# Fitting a minibinder to a streptococcal N-acetyltransferase

How does a small protein cover a surface that is both oily and charged? This site on an N-acetyltransferase from Streptococcus sets aromatic rings beside arginines, lysines, a glutamate and exposed loop backbone. Burying the rings is favorable, but polar groups that lose their water need new partners.

Target sequence: MPIRLIKASDNHVIARIIRQSLKAVGLDQPGTAYSDPQLDNLYEYYQGLSNAAYFVYEEDNQVLAGAGFGPVDASICELQKCYVDASYRRQGIAKLLLMHVESAAKESGYQSLYLESSSLLKEAVYFYQSIGFRRLEQALSNDQNHHLMDVWMIKEFKK

Starting binder, 65 residues: NDFDFDDFLERLEENFDEYLDAARDRFGEDLEPEDVEEFVERMDDFFNDEELERILEVVREKLAQ

Predicted starting complex, target first:
Amino acid sequence: MPIRLIKASDNHVIARIIRQSLKAVGLDQPGTAYSDPQLDNLYEYYQGLSNAAYFVYEEDNQVLAGAGFGPVDASICELQKCYVDASYRRQGIAKLLLMHVESAAKESGYQSLYLESSSLLKEAVYFYQSIGFRRLEQALSNDQNHHLMDVWMIKEFKK
Amino acid sequence: NDFDFDDFLERLEENFDEYLDAARDRFGEDLEPEDVEEFVERMDDFFNDEELERILEVVREKLAQ
């Protein structure tokens, strides 16, 4: 299957994809994932966490995208660093990664998936609403100081 | 856990005002038909070519009404 857990050898390509994606929309600045200290060593970062995971989408030995989840609290996890290589759009990759993350988060015992996005990403916000996310009035918790991310959404899992 | 694309299209058609609001928020209040169609093309992280074409067909049909 094209989706697997991140490996250490994926760190550099995932960091490139994330930085290029943020740059393309003018979010290559502090207050977003761009300045996260773990950005160049995501494998090690996720290996050091409990009840968290990061997945990559790989095809023909080429990593094209990634997404993961980490805890907000015992019942709520956060979708983290969901990005697709700009040259590989129009293949539904972000949707596939999101479905995989949601399934894995549910299997890990979480009841809800939280995300932060931007009012600059109107299309993504529309998509998230279409698949059951609802807007929140404020952030739940943000250990990573993503203060330019001004859209907060949550989806409760069905039993 | 699964994505039902046909249900997505049905809800888009039934709630087209919400789609227009999102496009207006993205492109401005003086929304042109081509901007409404461009909003579809900009969802290209989430949908494959076939899905984007089907979404665009629904959008075009609604705009013609």

All structures and binding outcomes here come from computation, not measurement.

In the starting model, the binder's loop between helices 3 and 4 hydrogen-bonds to the backbone of target R90 and A94 and sets F46 among hydrophobic side chains. Other binder residues gather around target Y126, while acidic ones meet target R89, R90, K95 and K122. Each variant makes two swaps in the current lead, the best design so far.

1. With A22T and F39D, predicted affinity for the target falls sharply. In helix 2, T22 keeps alanine's contact with target Y126 and adds V125. In helix 3, F39 lies against target K122, E123 and Y126, whereas D39 finds no stable partner. Trading a ring for a negative charge near a glutamate is the likelier problem, though the swaps are not tested separately. The starting design remains the current lead.

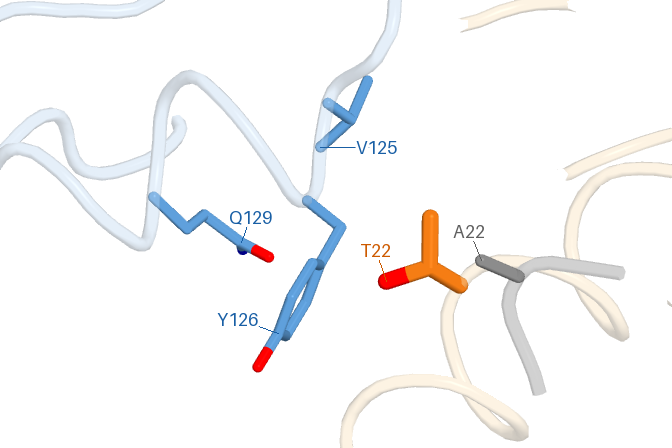
A22T beside target V125, Y126 and Q129, with the old side chain in gray, the new one in orange and target residues in blue. Throughout, dashed lines are the polar contacts of just the one model drawn; a bond that most other predictions lack is treated as absent in the text.

2. Modelling R26I and F46L against the target places the variant below the current lead. Isoleucine in helix 2 still touches target K122 but cannot replace arginine's salt bridge to E123. In the loop, L46 keeps target A94 and F127 and picks up K95, but loses A124 and Y128. Either the missing charge pair or the smaller side chain could account for the drop, and neither swap is kept.

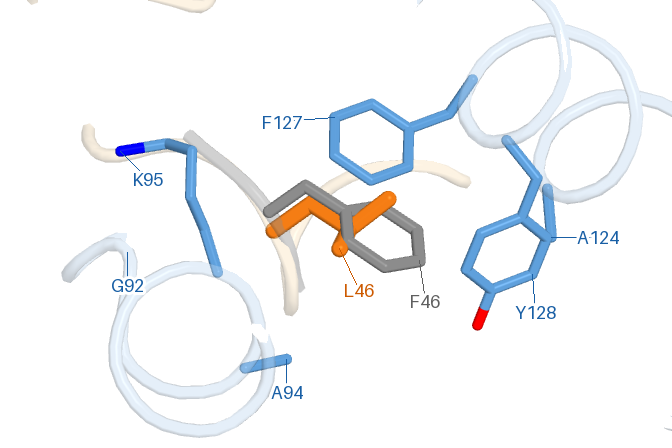
F46L among target A94, K95, A124, F127 and Y128.

3. Incorporating N1Y and F46M is expected to reduce affinity. The binder's first residue only grazes the target near M99, before and after. M46 reaches target A124 and F127 but gives up A94 and Y128, suggesting that a flexible chain fills this space less well than a flat ring. The current lead stands.

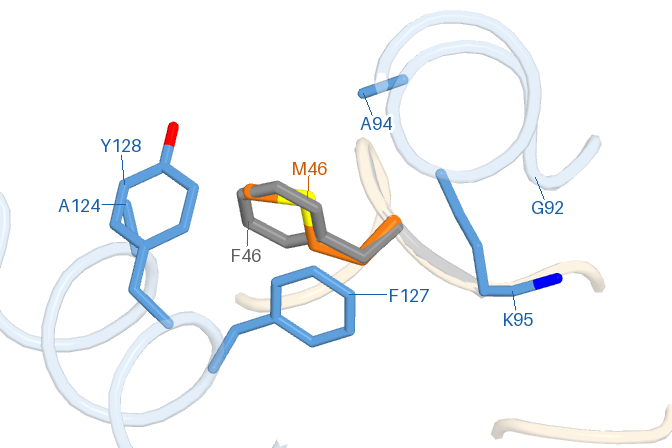
F46M with target A94, A124, F127 and Y128 around it.

4. Once F8Q and Y19S are in place, the binder is predicted to hold the target much more loosely. F8 in helix 1 rests against target Y126 and S130, and Y19 in helix 2 also meets Y126. The variant cannot be placed reliably on the target, so its contacts are unknown. Replacing two rings with polar groups may strip the interface, weaken the binder's fold, or both. The pair is discarded.

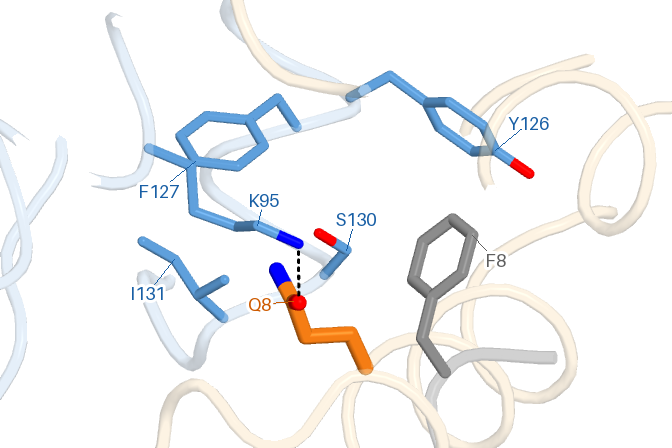
F8Q near target Y126, F127, S130 and I131.

5. Put simply, Y19F and E41D make the modelled binder stick more tightly. F19 sheds a hydroxyl and still meets target Y126, while the shorter D41 in helix 3 preserves the salt bridge to target R90. Binder R42 actually loses its bridge to target E123, so the contacts do not explain the gain. Both swaps enter the current lead.

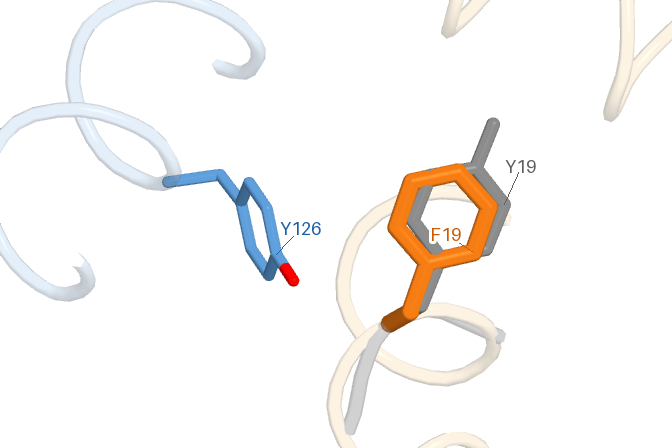
Y19F next to target Y126.

6. With D44Y and F47Q, computed affinity drops steeply. In the current lead's loop, D44 lies along target R89 and R90 and shares a backbone hydrogen bond with R90, while F47 covers target F127. No dependable arrangement emerges for the variant. Plausibly, the loop suffers from losing both an acid beside two arginines and a ring beside a ring. Neither swap carries forward.

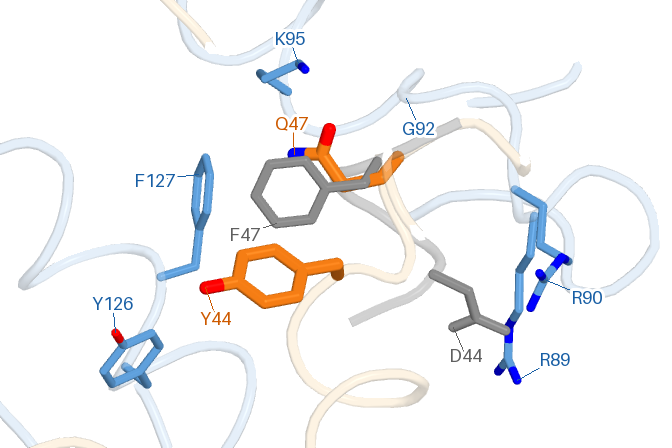
D44Y and F47Q laid onto the earlier design's pose, near target R89, R90 and F127.

7. The prediction for N1I and A22E puts the variant behind the current lead. At the binder's tip, I1 turns a glancing approach to target E102 into a contact. E22 still touches target Y126, but binder M43 loses that ring and binder D41 loses its bridge to target R90. A long, charged side chain may fit poorly where alanine sits, though its share of the loss is uncertain. Both swaps are dropped.

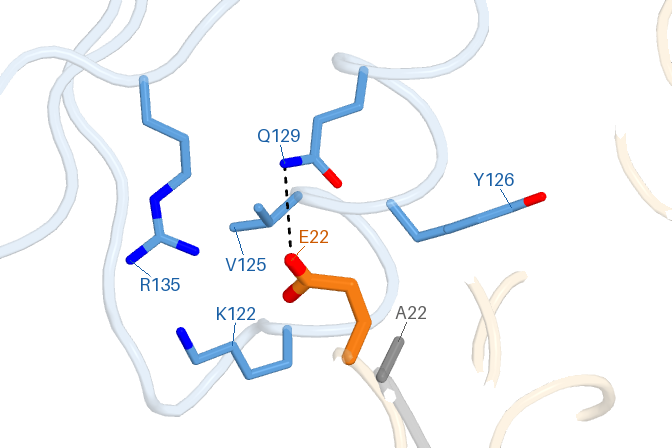
A22E near target K122, V125, Y126, Q129 and R135.

8. Incorporating F19L and D49E is predicted to boost affinity. L19 stays against target Y126, and E49 in helix 4 retains aspartate's packing, salt bridge and backbone hydrogen bond with target R90. Elsewhere, binder F8 slips off target Y126 and binder R26 no longer packs against target E123. A subtler improvement in fit is possible, but no new contact accounts for the result. This variant becomes the current lead.

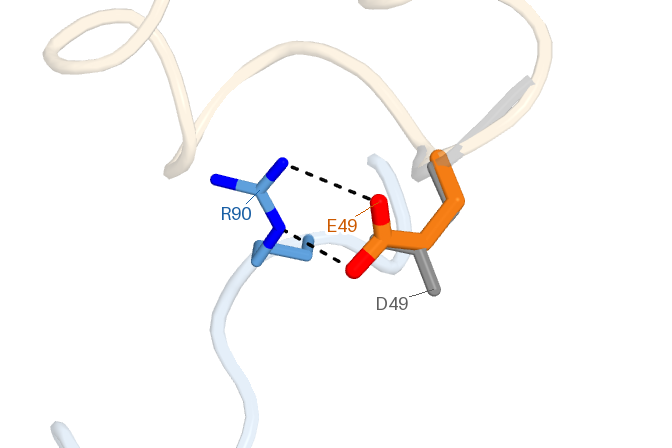
D49E alongside target R90.

9. Once L19F and D25E are introduced, the binder is expected to bind more loosely. Position 19 contacts target Y126 either way, and the packing that binder F8 and R26 lost in variant 8 returns. In helix 2, E25 still touches target K122 but lacks aspartate's salt bridge to it. This pair alone cannot distinguish the cost of a bulkier ring from that of a broken bridge. The current lead is unchanged.

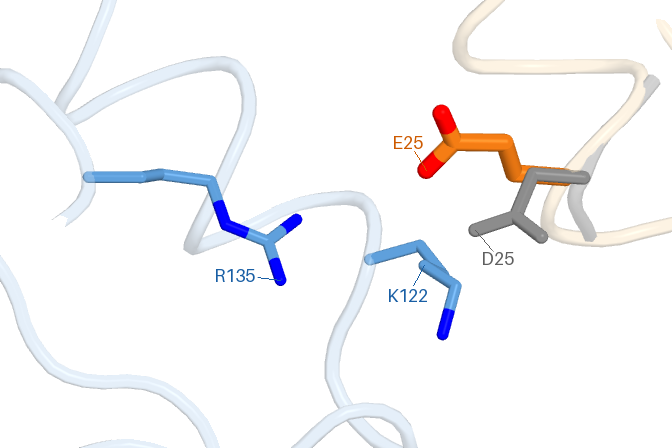
D25E with target K122 and R135.

10. Put simply, E18D and D25E leave the binder sticking about as well as before, by prediction. Position 18 in helix 2 only brushes target Y126 with either acid, and E25 again forfeits the bridge to target K122. That loss seems tolerable, which points to L19F as the likelier liability in variant 9. The current lead keeps E18 and D25.

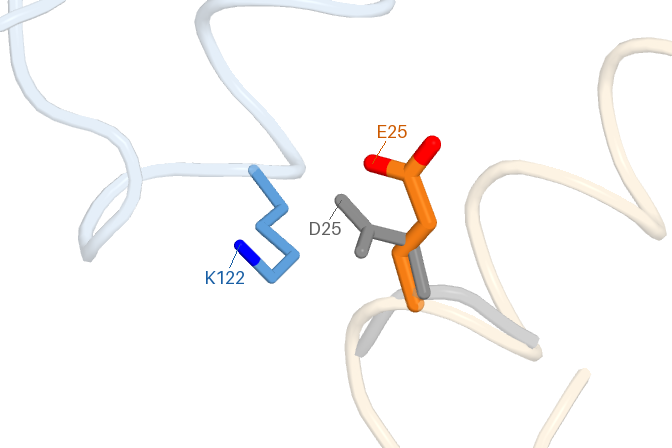
D25E beside target K122.

11. With F8Y and L56K, predicted affinity rises. F8 simply touches target S130, whereas Y8 also hydrogen-bonds to it and reaches I131. Binder E18 gains a hydrogen bond to target Q129, and binder R26 gains one to the backbone of target L120. In helix 4, L56 has no lasting target contact, and K56 brings a positive charge near target R90. That looks unhelpful, so tyrosine is the more plausible source of the gain, but both swaps join the current lead.

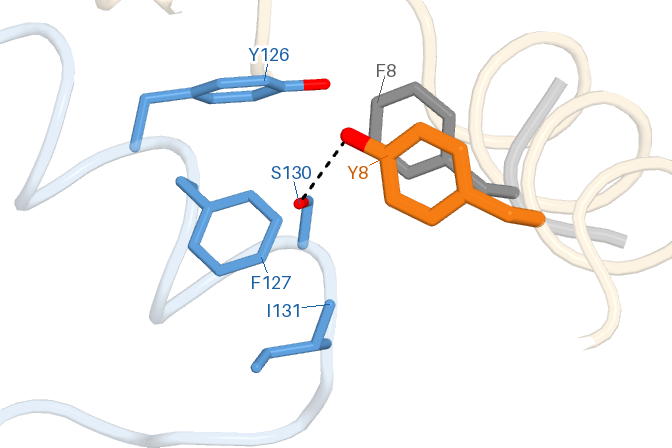
F8Y near target Y126, F127, S130 and I131.

12. Modelling N1S and Y8W places the variant roughly level with the current lead. Position 1 remains at the fringe, near target M99. W8 keeps a hydrogen bond to target S130 but loses I131, and the new bonds from binder E18 and R26 disappear, while binder F46 adds target K95. Tryptophan, another ring with a hydrogen-bond donor, appears an acceptable substitute, but the current lead stays.

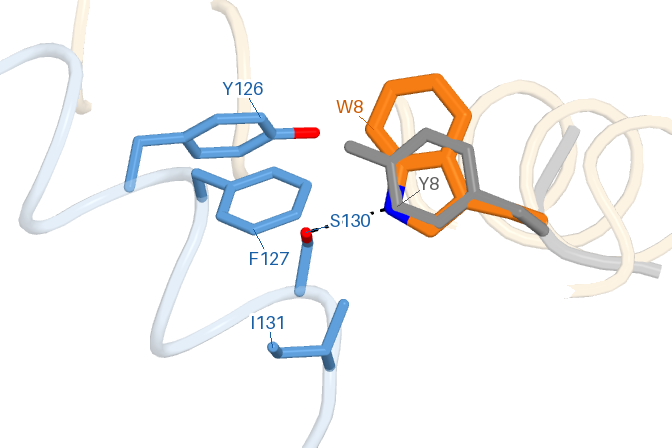
Y8W beside target Y126, F127, S130 and I131.

13. Incorporating L19Y and E51K is expected to reduce affinity greatly. Y19 still meets target Y126, but binder Y8 loses its hydrogen bond to target S130 and its contact with I131. In helix 4, E51 forms a salt bridge with target K95, while K51 has no settled partner. Reversing the charge probably hurts, and the larger residue at 19 may also disturb helix 1. Neither is kept.

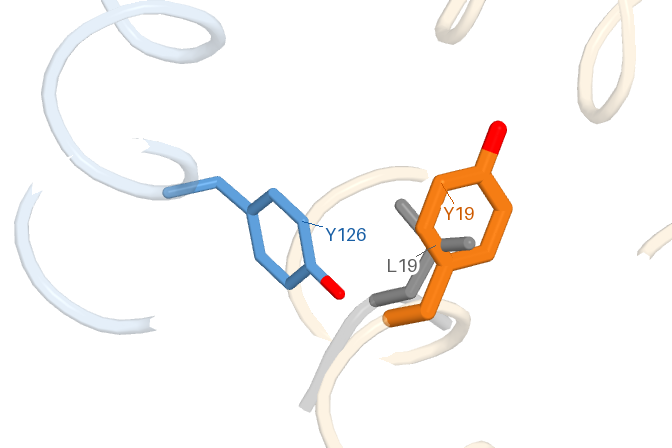
L19Y next to target Y126.

14. Once R11P and F46V are made, the modelled binder holds on more loosely. R11 skims target S130 and I131; proline makes no steady contact and may distort helix 1. V46 retains only target F127, leaving A94, A124 and Y128, and binder F3 loses target I131. As in variants 2 and 3, an incomplete fit at 46 accompanies the decline. The pair is set aside.

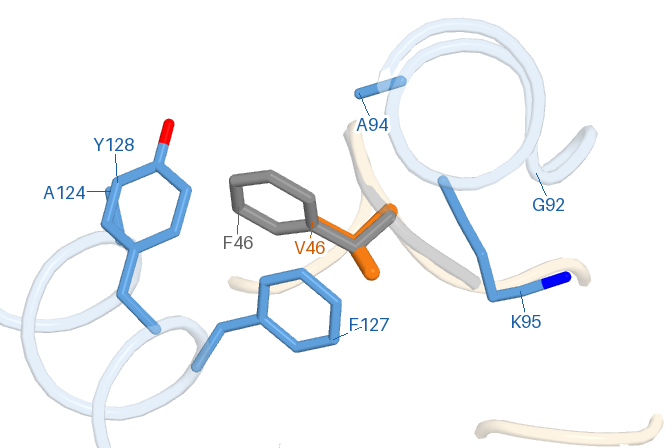
F46V among target A94, A124, F127 and Y128.

15. Put simply, L12W and D41F are predicted to make the binder stick far less tightly. In helix 1, L12 hardly reaches target Y126, while W12 presses against target E123. F41 abandons aspartate's bridge to target R90. Binder Y8 also moves its hydrogen bond from target S130 to the backbone of E123, suggesting that the added bulk rearranges the interface. The current lead holds.

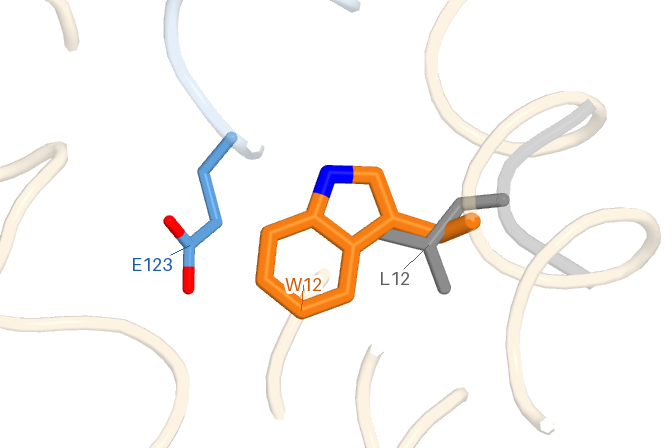
L12W near target E123, with the old binder laid onto the new pose.

16. With L19F and D45L, computed affinity falls. F19 still touches target Y126, but binder Y8 loses its hydrogen bond to target S130. In the loop, L45 keeps the backbone bond to target A94 and exchanges a salt bridge with R89 for packing against V84 and R89. Binder D44 takes over that bridge, so the ring at 19 may bear part of the cost. Neither swap is retained.

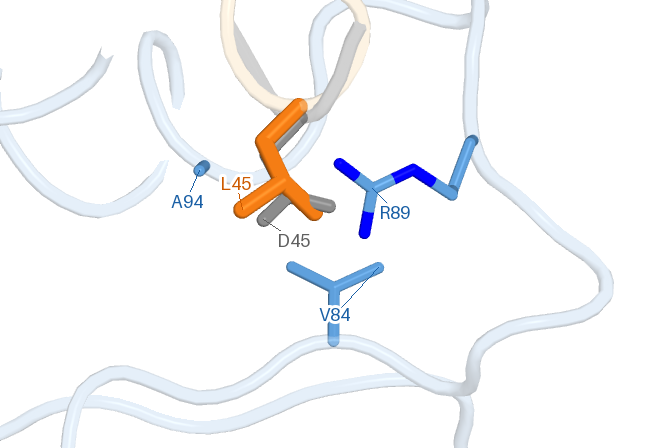
D45L near target V84, R89 and A94.

The best design overall is variant 11, which is predicted to bind far better than the start. It carries F8Y, Y19L, E41D, D49E and L56K.

Final sequence: NDFDFDDYLERLEENFDELLDAARDRFGEDLEPEDVEEFVDRMDDFFNEEELERIKEVVREKLAQ

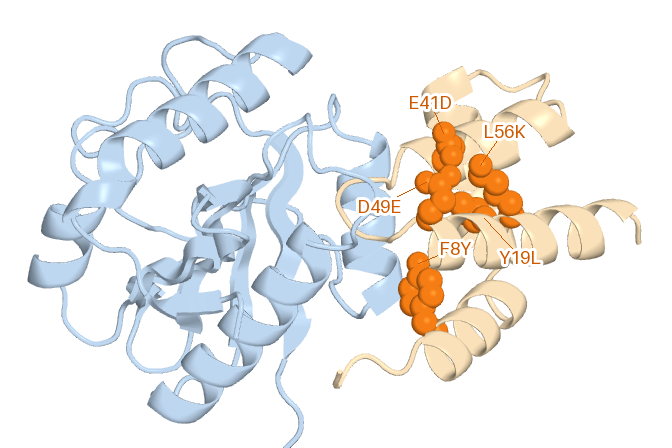
The final complex, with the target in pale blue, the binder in pale orange and side chains that differ from the start as orange spheres.

What does this target want? Because the swaps come in pairs, each preference is an inference. The predictions favor a hydrophobic center, with binder F46 spanning target A94, A124, F127 and Y128, binder F47 on target F127, and binder F39 on target Y126. Around that tyrosine, they favor a small alanine at binder position 22 and leucine over a ring at 19. At position 8, they favor an aromatic side chain that can hydrogen-bond to target S130.

Around this center, the favored binders match charges: acids at 41 and 49 for target R90, at 44 and 45 near target R89 and at 51 for target K95, plus arginine at 26 for target E123. Binder positions 1, 18 and 25 appear to tolerate mild changes. The predictions argue against replacing F46 with an aliphatic residue, trading the central rings for polar, nonaromatic side chains, removing or reversing the acids that face target R89, R90 and K95, and burdening helix 1 with proline at 11 or bulk at 12.